A phenylalanine flanked by two tyrosines marked the binding site on the strands of UPF0250 protein COSY_0496, from Vesicomyosocius okutanii subsp. Calyptogena okutanii. The binder set against it was a two-helix minibinder of 69 residues.

Target sequence: MITVNSTSETLFNFPCDYSIKIFGKNCEKFQNTICTIVERHTHKLNPNKITKKHSSKGNYVSFSIRIIANSRIQLDSINQDLKNCNLVSYVL

Starting binder: SIEALRRRARREASEFAARTLRRELARAGGPADRRAILEDVAELLGFMMDVLEEMRQEAERRARRRALQ

Predicted structure:
């Protein structure tokens, strides 16, 4: 499998405030599952930093999880674990 | 640049939707199944684009607030 690597320079000055957007089909376990994944790599999540949106027909949900990111490696690890999750359709 | 990252995110979301559509249509059983797949992928892509637009608007609001401080 050939993965296309980003060629753009990172603009992040760590630690920084970062919002992860996670899309998946609307199901009851989605929020708890993705929160567990994110918390493996970062601090305990603050409920006030998590917002949910529904697609126009309600078949999809999006969670925005705001964290303090400490490194690019941390962000990449979170992204990889989310992409490996069957409930997750896409990560921004 | 931040703008370049946003353009990349939109491009990647569109490419993901296109790949998903191709994969699902390859497995489709007939016309009704193809239509359902198209509607489902369109809903997801539209949703991703709406969220990307909200992110752009929020970034603009944050920049305006910083300029006022």
């Amino acid at each position: 499998m050939i993965t296309v690597n980003s060629t753009s320079e990172t603009l992040f000055n760590f630690p920084c405030d970062y919002s992860i957007k996670i899309f998946g089909k609307n199901c009851e376990k989605f929020q708890n599952t993705i929160c567990t994944i994110v918390e493996r790599h970062t601090h305990k999540l603050n409920p006030n930093k998590i917002t949910k949106k529904h697609s126009s027909k309600g078949n999809y949900v999006s969670f925005s999880i705001r964290i303090i990111a400490n490194s690019r490696i941390q962000l990449d690890s979170i992204n990889q674990d989310l992409k490996n999750c069957n409930l997750v359709s896409y990560v921004l | 640049s931040i703008e370049a990252l946003r353009r990349r995110a939109r491009r990647e979301a569109s490419e993901f939707a296109a790949r998903t559509l191709r994969r699902e249509l390859a497995r489709a059983g007939g016309p009704a199944d193809r239509r359902a797949i198209l509607e489902d992928v369109a809903e997801l892509l539209g949703f991703m684009m709406d969220v990307l637009e909200e992110m752009r608007q929020e970034a603009e609001r944050r920049a305006r607030r910083r300029a006022l401080q």

The binder's second helix laid Phe47, Met48 and Val51 against that phenylalanine, Phe23, while its first helix reached target Tyr90. All structures and outcomes here were computed, so they reflect predictions and not measured affinities. Each mutant was compared with the parent sequence, the best design up to that point.

## Mutant 1

R8L/E39W weakened the modelled interaction. On the first helix, Leu8 touched target Val4 where arginine had touched Ser6. On the second, Trp39 only grazed target Lys57, as glutamate had. Two charges may have been traded for poorly buried hydrophobic surface, though neither mutation was tested alone.

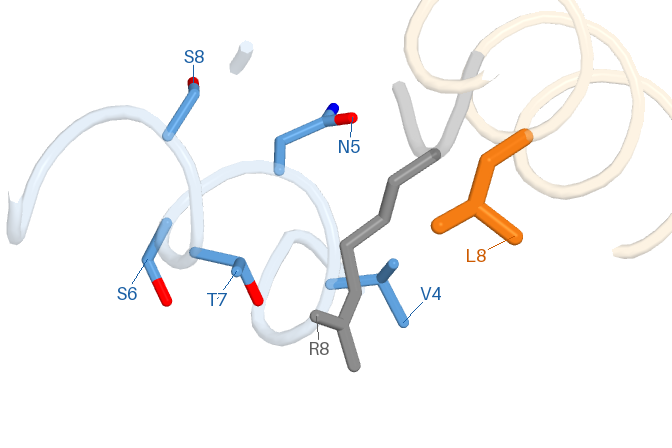
R8L near target Val4 and Ser6, with the old side chain gray, the new one orange and target residues blue. Throughout, dashed lines are the polar contacts of just the one model drawn; the text follows the consensus of the predictions, so the two can differ.

## Mutant 2

E12G/A13I/L44H/F47L was expected to enhance affinity and became the parent sequence. Ile13 rested against target Tyr90, which alanine had scarcely reached, while position 12 stayed marginal. His44 preserved the contact with target Tyr60, and Leu47 kept all of phenylalanine's target partners except His54. Better cover of Tyr90 is a plausible cause, but the credit belongs to the set.

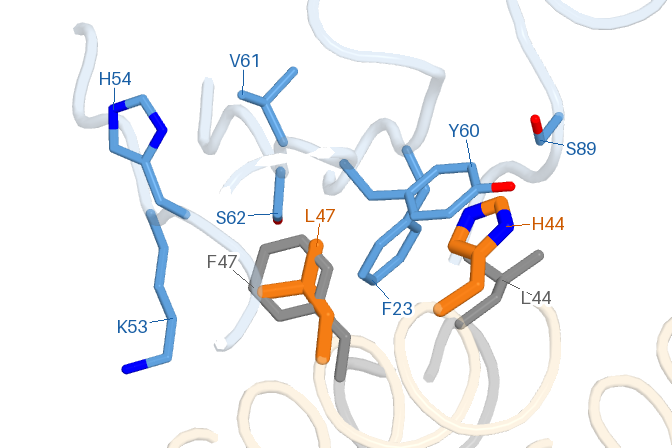
F47L and L44H among target Phe23, Lys53, His54, Tyr60 and Ser89.

## Mutant 3

R8L/E54D left predicted affinity about the same. Position 8 remained at the fringe near target Thr7. Asp54, on the second helix, retained the salt bridge to target Lys53 without glutamate's packing, suggesting that charge mattered more than length there.

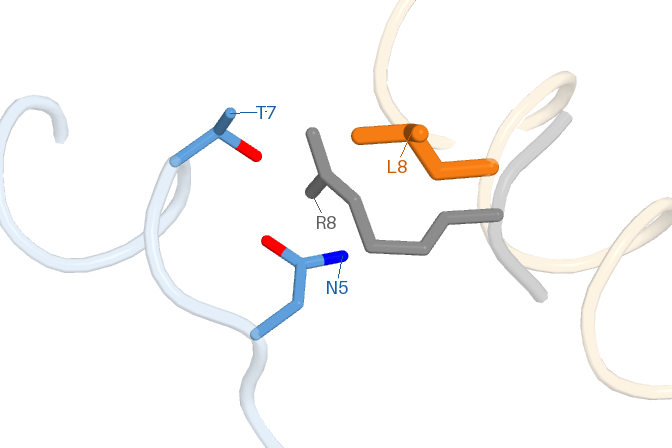
R8L beside target Asn5 and Thr7.

## Mutant 4

With R8T/E39Y, the modelled interaction hardly changed. Thr8 brushed target Ile2 instead of Thr7, and Tyr39 gave up a faint contact with target Lys57. Binder Asp40 also lost its hydrogen bond to target Tyr60, apparently at little net cost.

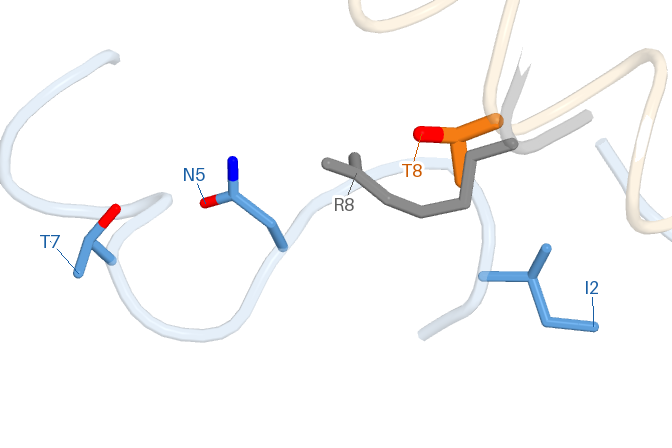
R8T with target Ile2, Asn5 and Thr7.

## Mutant 5

L5R/A9K/L45A/A67R was predicted to destabilize the complex severely. In the parent sequence, Leu5 had met target Asn5 and Ala9 had lain near target Leu92, while Leu45 and Ala67 made no lasting target contact. The mutant could not be placed reliably. Lysine may have crowded the interface, or losing Leu45 may have loosened the binder's own fold.

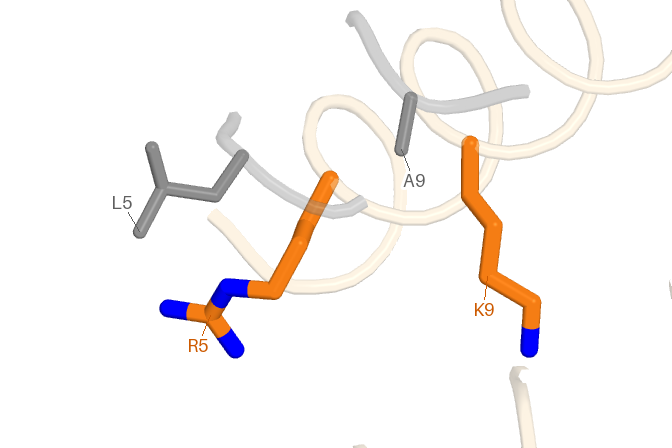
L5R and A9K, with the old binder laid onto the new pose and no target residue close enough to draw.

## Mutant 6

H44Q/M48I was expected to be a weaker binder. Gln44 stayed against target Tyr60 and added a hydrogen bond, and Ile48 still met target Phe23 and Tyr90, so the contacts did not explain the decline. Branched isoleucine perhaps fitted those rings less well than flexible methionine.

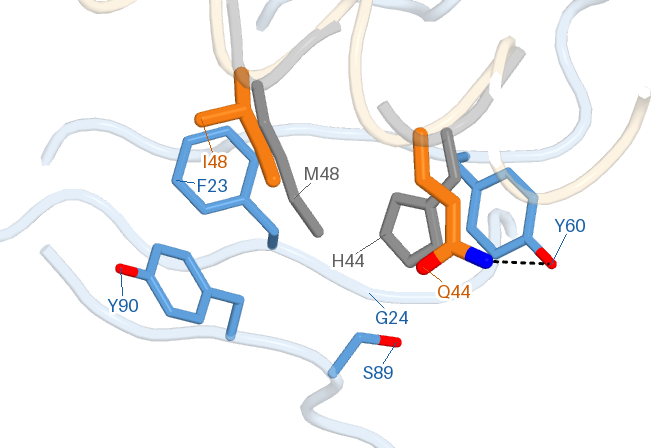
H44Q and M48I near target Phe23, Tyr60 and Tyr90.

## Mutant 7

The modelled interaction became far weaker with D40V/M48D, and no dependable binding geometry emerged. Valine could not reproduce the hydrogen bond from binder Asp40 to target Tyr60, but mutant 4 had tolerated that loss. Suspicion therefore fell on Asp48, which put a charge where methionine had covered target Phe23 and Tyr90.

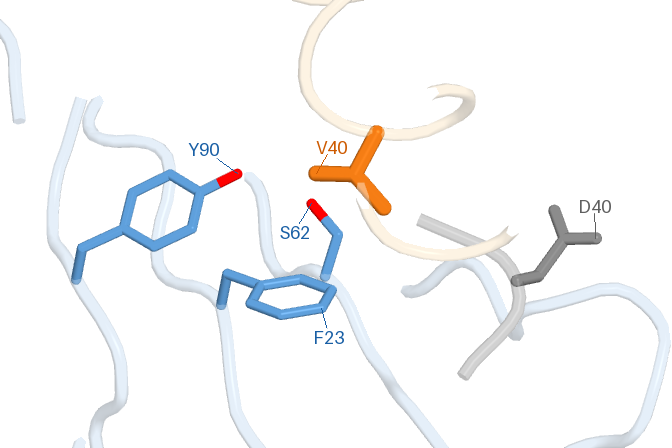
D40V with target Phe23, Ser62 and Tyr90, the old binder laid onto the new pose.

## Mutant 8

F16H/V51W was expected to reduce affinity sharply. His16 kept phenylalanine's contacts with target Ser89 and Tyr90 and hydrogen-bonded to the Ser89 backbone. Trp51 spread beyond target Lys21 and Phe23 to Lys53, Ser62 and Ser64, while binder Asp50 and Glu54 lost their packing against Lys53. Crowding by the indole, or the more polar ring at 16, may have outweighed the added contacts.

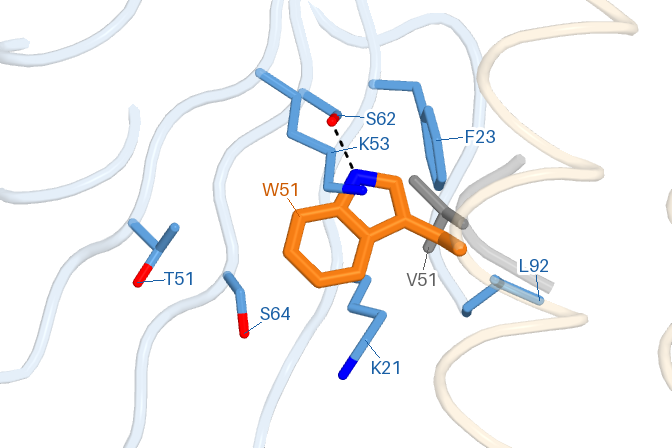
V51W among target Lys21, Phe23, Lys53, Ser62 and Ser64.

## Mutant 9

R8T/G12F was expected to hurt badly. Thr8 had no stable target partner, but the same mutation had been tolerated in mutant 4. Phe12 settled on target Tyr90, which glycine had only skimmed, and binder Phe16 lost both Ser89 and Tyr90. The new ring seemed to have displaced a better-placed one.

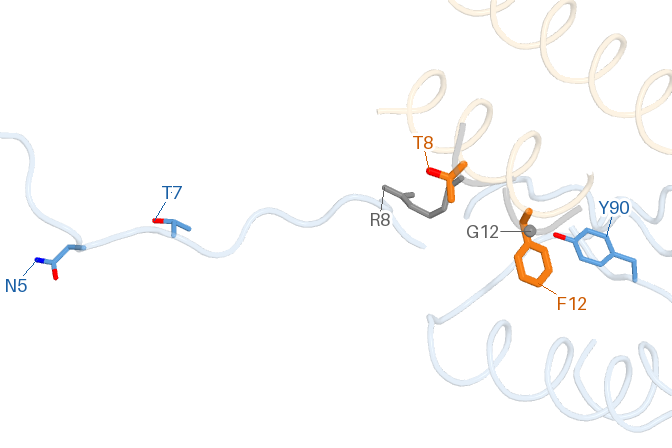
R8T and G12F with target Asn5, Thr7 and Tyr90.

## Mutant 10

M48L/D50A greatly weakened the modelled interaction. Leu48 held target Phe23 but no longer reached Tyr90, and Ala50 largely withdrew from target Lys53. Since Asp50's packing had also vanished in neutral mutants, the loss of methionine's reach was the likelier cause.

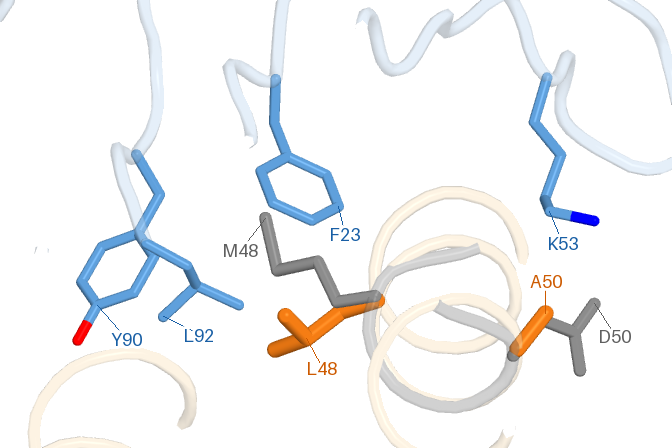
M48L and D50A near target Phe23, Lys53 and Tyr90.

## Mutant 11

A9K/L47W was expected to be a far weaker binder, and its position on the target was uncertain. Leu47 had nestled among target Phe23, Lys53, Ser55, Tyr60, Val61 and Ser62, a space that had accepted phenylalanine but might not hold tryptophan. A9K, near target Leu92, was shared with mutant 5 and could also have been responsible.

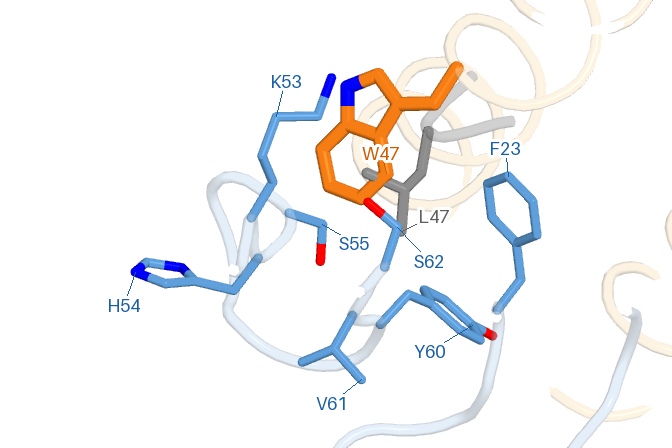
L47W with target Phe23, Lys53, Ser55, Tyr60 and Ser62.

## Mutant 12

I2L/L5R/G12R/E43D made little difference to predicted affinity. The shorter Asp43 still hydrogen-bonded to the target loop from Ser55 to Asn59, but lost much of glutamate's packing, including that on Tyr60. Arg5 left target Asn5 for hydrogen bonds to Tyr18 and the backbone of Ser19 and Leu92. Positions 2 and 12 stayed peripheral, and gains and losses may have cancelled.

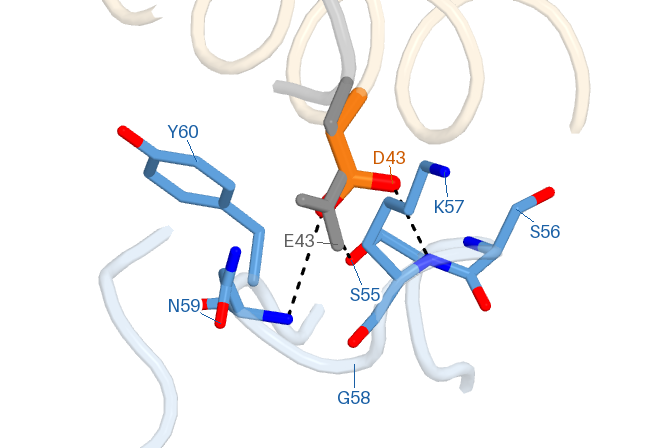
E43D beside target residues Ser55 through Tyr60.

## Mutant 13

E24R/D50E was predicted to stabilize the complex, and both mutations were carried forward. One methylene longer than aspartate, Glu50 added a salt bridge to its packing against target Lys53. Arg24, on the first helix, came just within reach of target Tyr60, and binder His44 gained a hydrogen bond to target Ser89. The new ion pair was the simplest explanation, although it was not isolated.

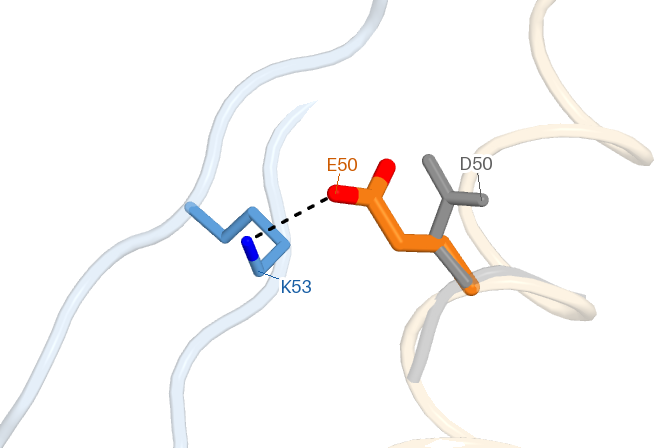
D50E next to target Lys53.

## Mutant 14

L5R/A9L was expected neither to help nor to hurt. The binder shifted, with Arg5 leaving target Val4 for Tyr18, Ser19 and Leu92. Leu9 reached target Phe23, Tyr90 and Leu92, where alanine had made no regular contact. Binder Ile13 lost Tyr90 and Leu92, however, so one hydrophobic contact appeared merely to replace another.

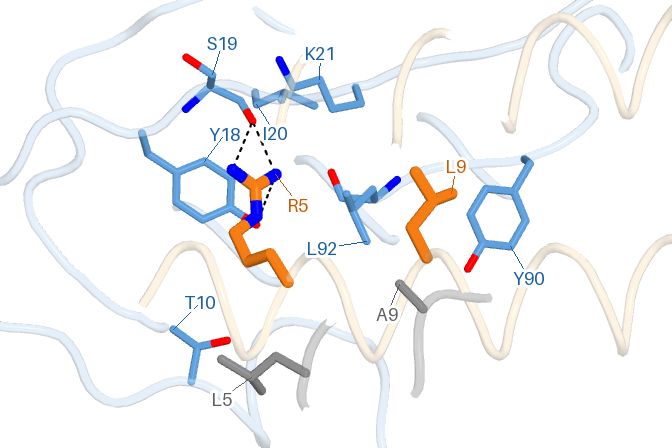
L5R and A9L near target Tyr18, Ser19, Tyr90 and Leu92, the old binder laid onto the new pose.

## Mutant 15

The modelled interaction grew stronger with L5R/R6F, which became the parent sequence. Arg6 had made no lasting target contact, whereas Phe6 lay against Val4 near the target's N-terminus, joined by binder Ala9. Arg5 only brushed the valine that Leu5 had covered, and binder Leu52 regained target Leu92. Earlier mutants containing L5R had brought no gain, which pointed to Phe6 without proving its role.

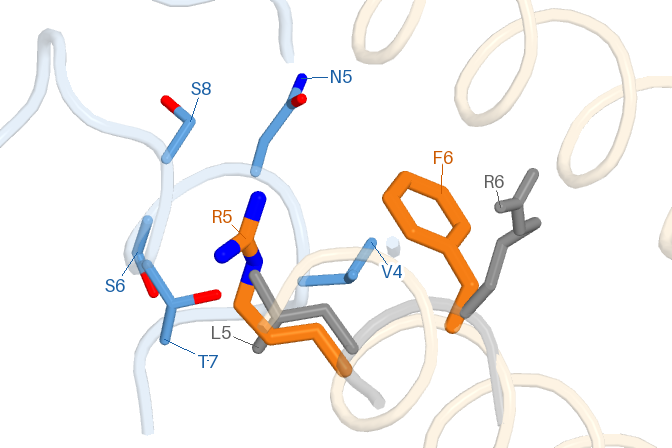
L5R and R6F beside target Val4, Thr7 and Ser8.

## Mutant 16

L47R/M48Y was predicted to destabilize the complex greatly, leaving no trustworthy arrangement of the chains. Leu47 and Met48 had together covered target Phe23, Tyr60 and Tyr90. A charge and a bulky, rigid ring probably suited this hydrophobic centre poorly.

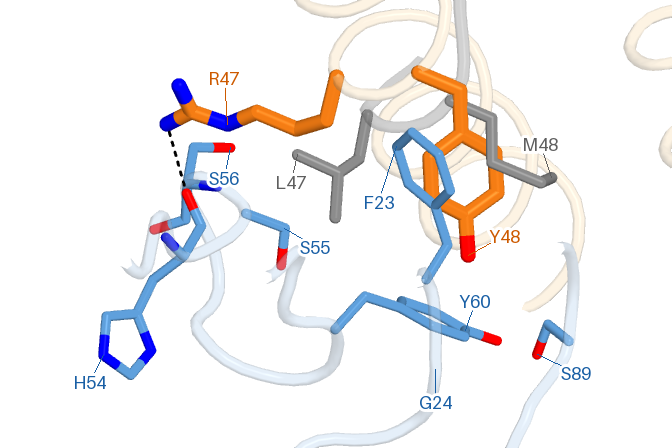
L47R and M48Y with target Phe23, Ser55, Tyr60 and Ser89.

## Mutant 17

After A9L/R35E, predicted affinity was essentially unchanged, and the parent sequence was retained. Leu9 exchanged alanine's contact with target Val4 for a glancing one with Leu92, and position 35 remained off the interface. Binder Phe6 also lost Val4, a caution against giving that contact too much weight.

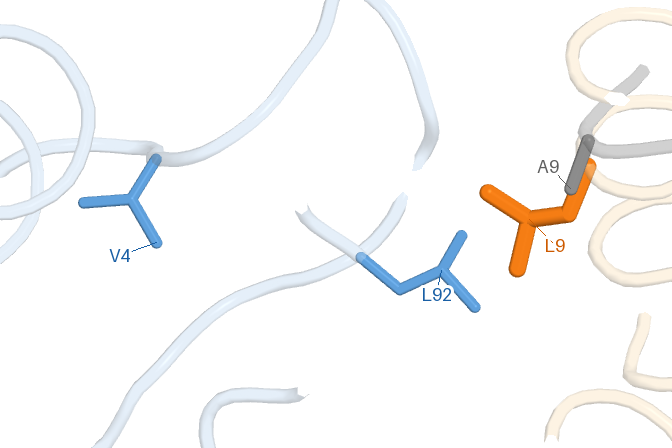
A9L with target Val4 and Leu92.

## What the target favored

The best design was mutant 15, expected to be a far stronger binder than the start, with a confidently predicted interface. It carried L5R/R6F/E12G/A13I/E24R/L44H/F47L/D50E.

Final binder: SIEARFRRARRGISEFAARTLRRRLARAGGPADRRAILEDVAEHLGLMMEVLEEMRQEAERRARRRALQ

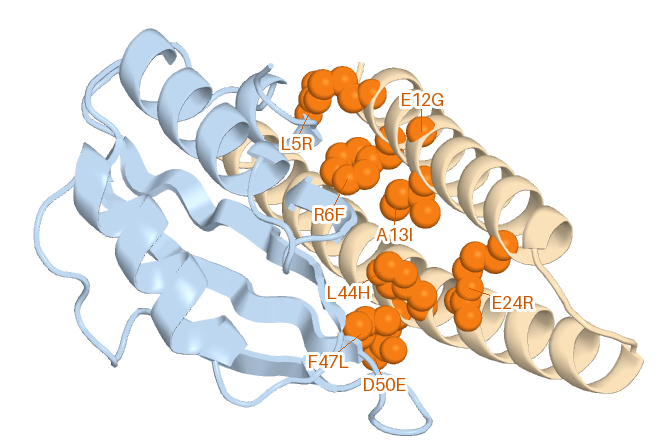
The final complex, with the target pale blue, the binder pale orange and side chains that differ from the start as orange spheres.

The predictions favored a closely fitted hydrophobic centre, with binder Leu47, Met48 and Val51 over target Phe23, and binder Ile13 and Phe16 on target Tyr90. Every mutant that replaced Met48 fared worse, though each carried a second mutation. Polar side chains suited the rim: binder Glu43 for the target's Ser55 to Asn59 loop, His44 for target Tyr60 and Ser89, and Glu50 with an acidic residue at 54 for target Lys53. The best design also had an aromatic residue at 6 near target Val4, although contacts in that region shifted readily.

The predictions disfavored mutants with charge at binder positions 47 or 48, tryptophan at 47 or 51, lysine at 9, or a ring at 12 competing with Phe16. Added contacts tended to bring no predicted benefit when they displaced existing ones.